The target is GH18144 from Deinococcus, possibly just one domain of it.

Target sequence: MTYQREKLWRVAADEPATPEGCATVLRIMRAHGRPMSLSLIVGRAAPMSARLVAACISDLIVMQEEVSINDAELFELERP

Starting nanobody, numbered sequentially like the target: EVQLVESGGGLVRAGGSLRLSCAASLRTSSSSILAMGWFRQDPGKEREFVAAIRWSDGSTSYPDSVKGRFTISKDNARNAVYLQMNNLKPEDTAVYYCAVLVIDFRRFSIKLYWGQGTQVTVSS

Here is the predicted structure of the unmutated complex.
């Protein structure tokens, strides 16, 4: 599983974020209510690809300022 | 490990221009840039988003406060971004920080790295 997930990440690194994907990630994080790992978000976002989840997290952090990364590399909502 | 080298700050009169540069050093082939951007911070205030560029397709984003005056661009070969700042105003005075969001395929992790910051001062 880990090897296949890494291979999928390498192949799909150029997939762009979507508004629908970003909204899905936010809903997942709000429902969880605590900081989340990348793996946990990807697992709950199925059938979204891991690449699309990463692209959406990137936009949420850098372009929309809805999400931050803490020192433990977990994702947090800026506005719970 | 990722290192950021920023340059281009300084003192400029209102109405002037500056161009900031930031280069990211990725030490391994297992990592890729997802996005790069610029943030700024006044003493005692929260860090403010200034500009970002998505690495996959070059899409850009800006807040209304700088839209039309600031332009972010990238150089894929150098893993670098540039911020062209035109028609500068005293309220643009701040420390400007480069940021890079990096995915590490072996660790299955995403991490945000920050530069040391470069001072921009706009005098009236």

Nothing here comes from a measurement: every structure and every effect on binding is a prediction.

With Ser30→Thr, Ile53→Val and Ile110→Phe, the binder's predicted affinity falls, and the starting design remains the running best. Ser30 has no steady contact and Ile53 only grazes the target's Met63, but Ile110, in CDR3, nestles among the target's Leu38, Ala54, Ile57 and Phe75. The variant has no reliable modelled pose. A ring may be too bulky for that hydrophobic pocket, though this step cannot separate the edits.

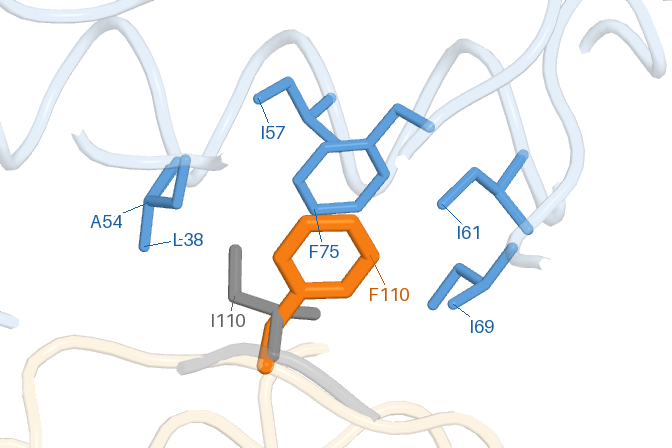
Ile110→Phe overlaid on the earlier pose near the target's Leu38, Ala54, Ile57 and Phe75, with the old side chain gray, the new one orange and target residues blue. The close-ups each come from a single predicted structure, whose polar contacts are dashed; the text counts only contacts that most of the models share.

Carrying Ala35→Ser and Arg107→Ser, the binder is expected to attach about as firmly, so neither edit is kept. In CDR1, Ser35 retains alanine's contact with the target's Val62 and adds a hydrogen bond to its Ser58, while the binder's Ser56 loses touch with the target's Asp14. Position 107 makes no steady contact either way. The new hydrogen bond may only repay the cost of taking a hydroxyl out of water.

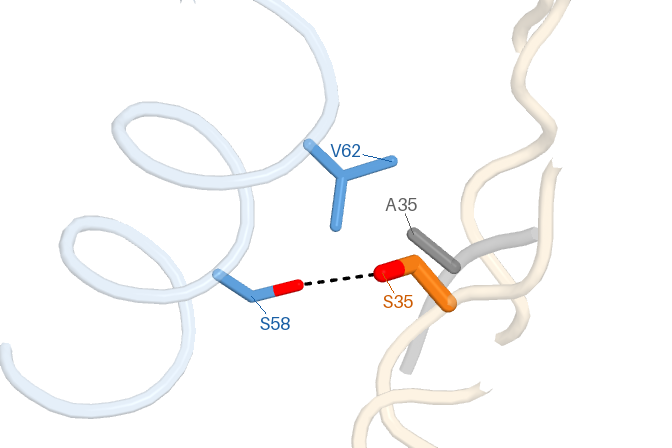
Ala35→Ser beside the target's Ser58 and Val62.

Checked in silico, Arg54→Gln looks like a wash and is not kept. This CDR2 residue trades a salt bridge with the target's Asp59 for a hydrogen bond to its Ser58, while the binder's Phe105 and Phe108 pick up the target's Ala13 and Ala50, respectively. The salt bridge seems replaceable, at least with these gains to offset it.

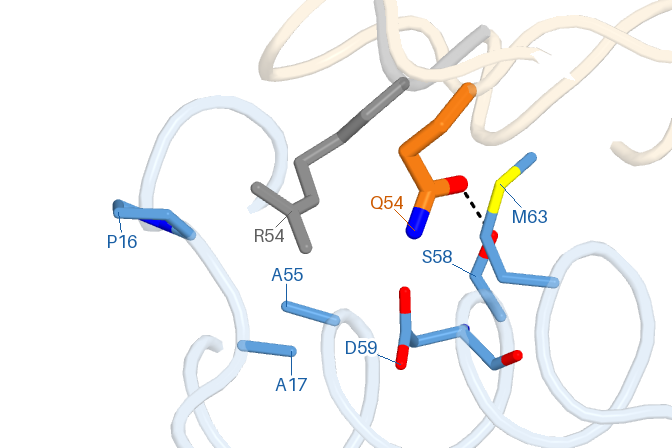
Arg54→Gln near the target's Ser58 and Asp59.

The Leu112→Trp variant is predicted to bind better and becomes the running best. Leucine at this CDR3 position barely reaches the target's Ile69, whereas tryptophan lies against Ile61 and Val62 on a target helix. The broad indole probably covers hydrophobic surface that leucine leaves exposed.

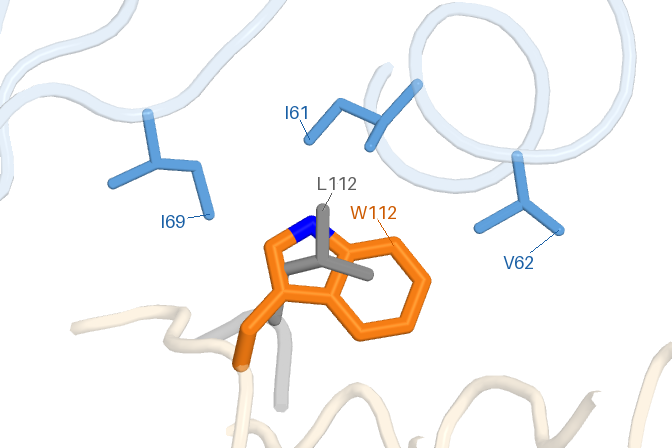
Leu112→Trp with the target's Ile61, Val62 and Ile69.

With Ser32→Asp and Ile110→Phe in place, the modelled binder badly underperforms the running best, and both edits are dropped. Ser32 only brushes the target's Arg10, while Ile110 sits against its Leu38, Ala54 and Phe75. No trustworthy pose emerges for the variant. Phe110 is common to both losses so far, which makes it the suspect without clearing Asp32.

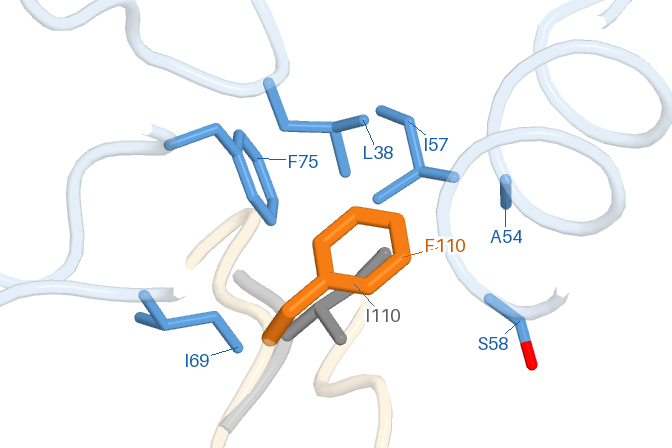
Ile110→Phe overlaid on the earlier pose among the target's Leu38, Ala54, Ile57 and Phe75.

Together, Leu26→Phe and Ser56→Arg improve predicted binding and are carried forward. Position 26 has no steady target contact before or after. In CDR2, Ser56 touches only Asp14 in a target loop, and arginine extends to Pro16 as well. The binder's Arg54 and Lys111 also settle against the target's Asp59 and Glu73, respectively. Longer reach at 56 is a plausible explanation, but Phe26 could contribute indirectly.

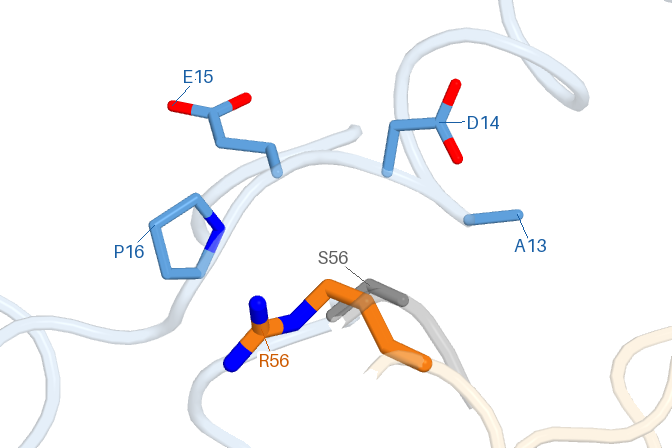
Ser56→Arg along the target loop from Ala13 to Pro16.

With Arg56→Leu, Phe108→Trp and Ile110→Leu, computed affinity rises, giving a new running best. Leu56 keeps the target's Asp14 and Pro16, suggesting that a positive charge is unnecessary there. Trp108 covers the same target residues as phenylalanine (Leu38, Ser39 and Val42) with a larger ring, and Leu110 brings the target's Ile57 back into its pocket contacts.

Nearby, the binder's Ile103 moves from the target's Trp9 to its Ala54, and Phe105 gains the target's Ala50 and Ala54, although Arg54 in CDR2 loses some contact with the target's Asp59. CDR3 seems to seat better overall, but no single edit can claim the credit.

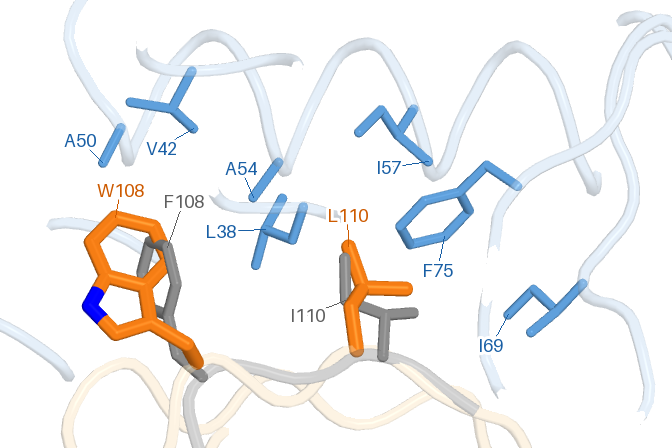
Ile110→Leu and Phe108→Trp with the target's Leu38, Val42, Ala54, Ile57 and Phe75.

Carrying Ser59→Asp and Phe105→Leu, the binder is predicted to attach more firmly, and both edits stay. The binder's residue 59 skims the target's Met63 in either form. Phe105 spreads over the target's Trp9, Ala12, Ala50, Arg51 and Ala54, while leucine keeps only Ala50 and Arg51. These contacts do not explain the gain.

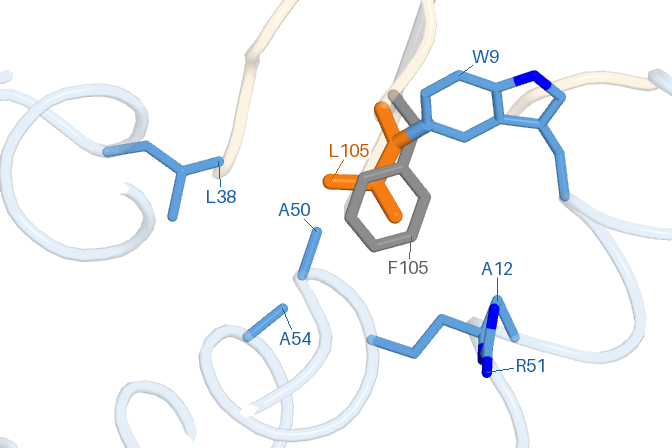
Phe105→Leu near the target's Trp9, Ala50, Arg51 and Ala54.

Checked in silico, Ala35→Lys, Leu101→Ala and Ser109→Asn look like a major downgrade and are discarded. In the running best, Ala35 meets the target's Val62, Leu101 rests on its Ser58, and Ser109 lightly touches its Leu38. The variant cannot be placed with confidence. A long, charged lysine might crowd Val62, and alanine at 101 might leave a gap, but the blame cannot be assigned.

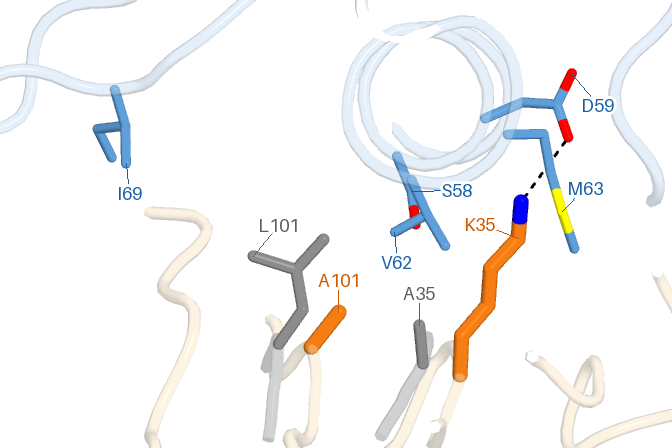
Ala35→Lys and Leu101→Ala near the target's Ser58 and Val62.

The Ser61→Thr variant binds better in the prediction and takes over as the running best. Ser61, in CDR2, touches the target's Met63 and hydrogen-bonds to the backbone of its Val62. Threonine keeps the Met63 contact but loses the bond, and the binder's Phe49 lets go of the target's Glu65. The extra methyl may suit the methionine, though the contacts alone don't account for the improvement.

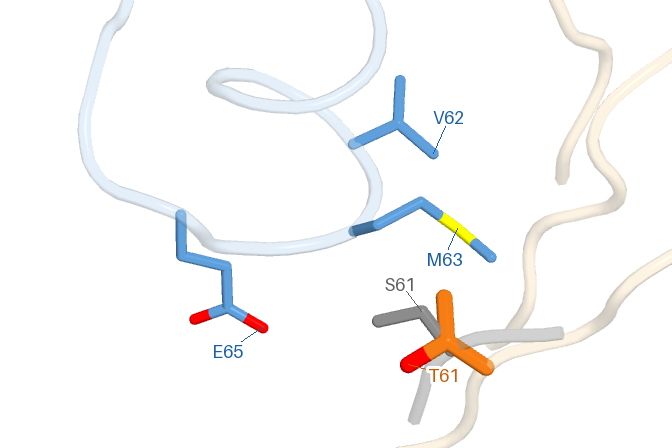
Ser61→Thr beside the target's Val62, Met63 and Glu65.

With Leu101→Thr in place, the binder is predicted to fall far short of the running best, so leucine stays. Threonine keeps this CDR3 position against the target's Ser58, hydrogen-bonds to it and also touches its Val62. Surrounding contacts reshuffle: CDR2 gains some with the target's Glu15, Pro16 and Met63, but the binder's Ala35 loses Val62, its Arg54 loses contact with the target's Asp59, and its own Asp59 loses Met63. Leucine's nonpolar bulk probably helps seat the neighboring loops, which would also fit the loss with Ala101.

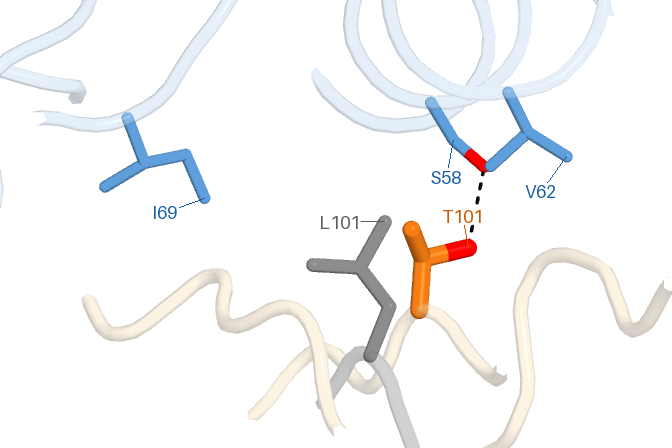
Leu101→Thr with the target's Ser58, Val62 and Ile69.

Together, Leu34→Ile and Leu56→Asn sharply weaken predicted binding and are dropped. Leu34 leans on the target's Ser58, whereas isoleucine only grazes it and Ala12. Asn56 gives up the target's Asp14 and Pro16 for a faint touch on Ala13. The whole pose shifts, and the binder's Leu110 loses the target's Leu38 and Ala54. Either the altered branching at 34 or the polar amide at 56 could be responsible.

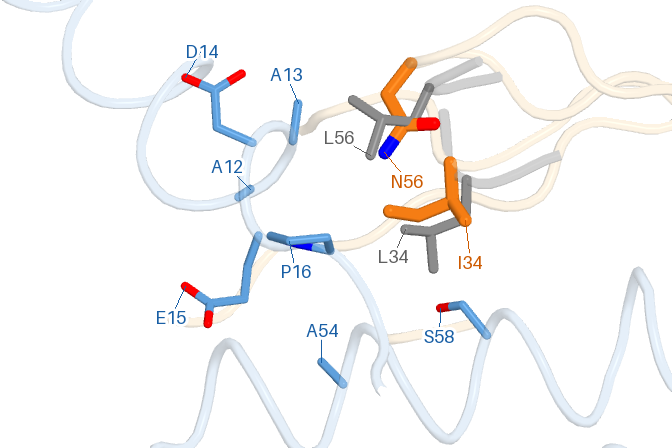
Leu56→Asn and Leu34→Ile near the target's Ala13, Asp14, Pro16 and Ser58.

With Ala52→Phe and Trp112→Ile, predicted affinity falls steeply, and the running best stands. Phe52 makes fuller contact with the target's Val62 than alanine does, but Ile112 abandons the target's Ile61 and Val62 for Ile69. The binder's Asp59 and Leu110 also lose the target's Met63 and Leu38, respectively. This fits the earlier preference for tryptophan over leucine at 112, although crowding by Phe52 may add to the loss.

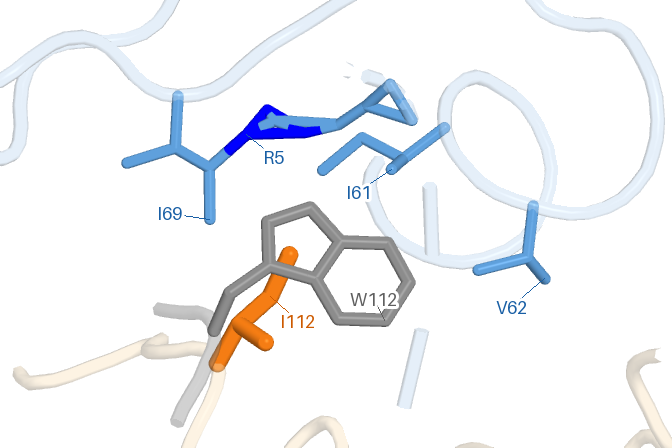
Trp112→Ile with the target's Ile61, Val62 and Ile69.

Carrying Ser109→Pro and Leu110→Ile, the binder is expected to attach far less firmly, so both are rejected. Ser109 hardly touches the target's Leu38, but it adjoins the pocket-filling Leu110, and the variant finds no dependable pose. Isoleucine works at 110 in earlier designs, so proline's backbone restriction is the likelier cause, though it is not tested alone.

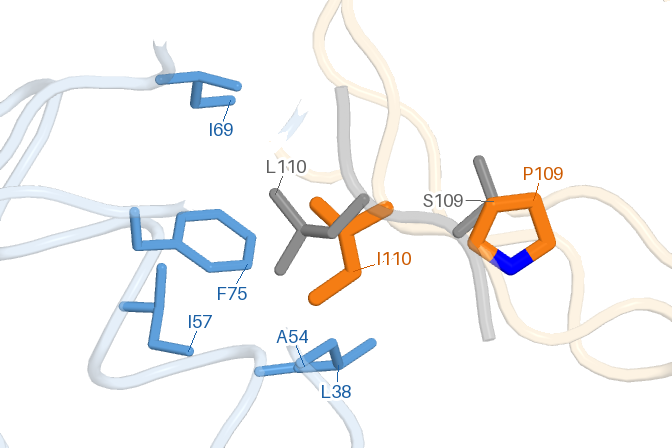
Leu110→Ile and Ser109→Pro overlaid on the earlier pose near the target's Leu38, Ala54, Ile57 and Phe75.

Checked in silico, Thr61→Val and Trp108→Lys come out about even, and neither is adopted. Val61 touches the target's Val62 as well as its Met63, with no hydroxyl. Lys108 leaves the target's Leu38, Ser39 and Val42 to lie against its Trp9 and form a salt bridge with its Glu6. Position 108 may have an alternative way to engage, or the two edits may cancel.

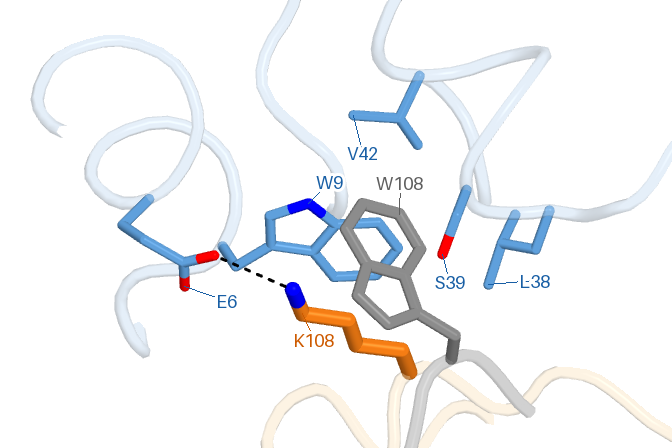
Trp108→Lys with the target's Glu6, Trp9, Leu38, Ser39 and Val42.

The Leu110→Phe variant is predicted to bind much worse and is not kept. Phenylalanine retains the target's Leu38, Ala54, Ile57 and Phe75 and also reaches its Ser58, Ile61 and Ile69. Here the edit stands alone, supporting the suspicion from both earlier Phe110 variants. The added contacts probably reflect a ring too large for the pocket.

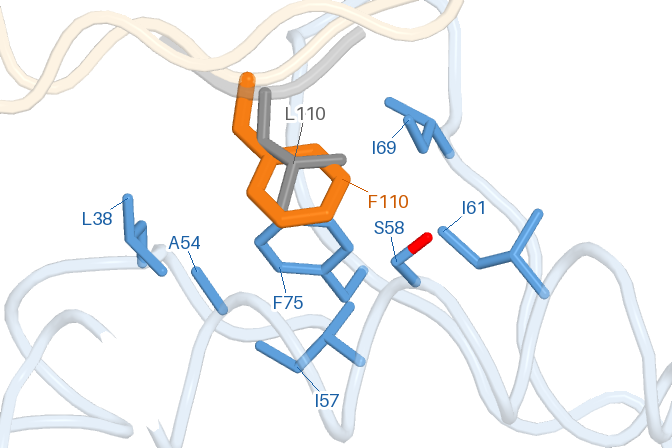
Leu110→Phe among the target's Leu38, Ala54, Ile57, Ser58, Ile61, Ile69 and Phe75.

The overall best is the design from the Ser61→Thr step, which has a confidently modelled interface and is predicted to bind far better than the start. Relative to the start, it carries Leu26→Phe, Ser56→Leu, Ser59→Asp, Ser61→Thr, Phe105→Leu, Phe108→Trp, Ile110→Leu and Leu112→Trp.

Final sequence: EVQLVESGGGLVRAGGSLRLSCAASFRTSSSSILAMGWFRQDPGKEREFVAAIRWLDGDTTYPDSVKGRFTISKDNARNAVYLQMNNLKPEDTAVYYCAVLVIDLRRWSLKWYWGQGTQVTVSS

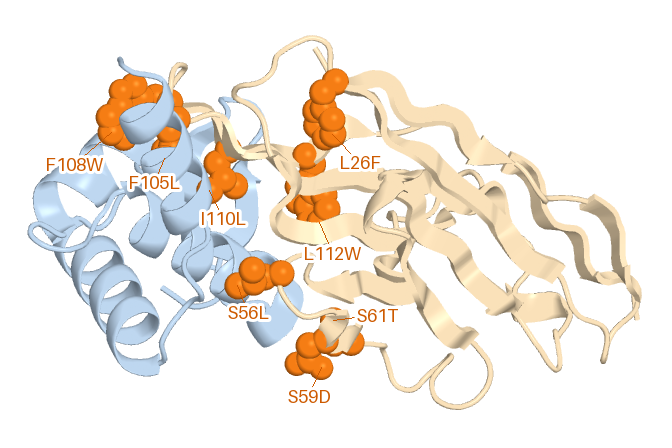
The whole final complex, with the target pale blue, the binder pale orange and side chains that differ from the start as orange spheres.

Against this target, the predictions favor a largely hydrophobic CDR3 fitted to the helices. The clearest preferences are an aliphatic residue such as leucine at 110, in the pocket formed by the target's Leu38, Ala54, Ile57 and Phe75, tryptophan at 112 over its Ile61 and Val62, and leucine at 101 against its Ser58. Threonine at 61 is favored beside the target's Met63.

Leu56, Leu105 and Trp108 have support only in combination with other edits. The binder's Arg54 and Lys111 form salt bridges with the target's Asp59 and Glu73, though the former seems replaceable and the latter is untested.

The predictions argue against phenylalanine at 110 and threonine at 101, despite the contacts each adds. Less certainly, they also discourage shrinking 112, proline at 109, asparagine at 56 and bulky side chains at 35 or 52.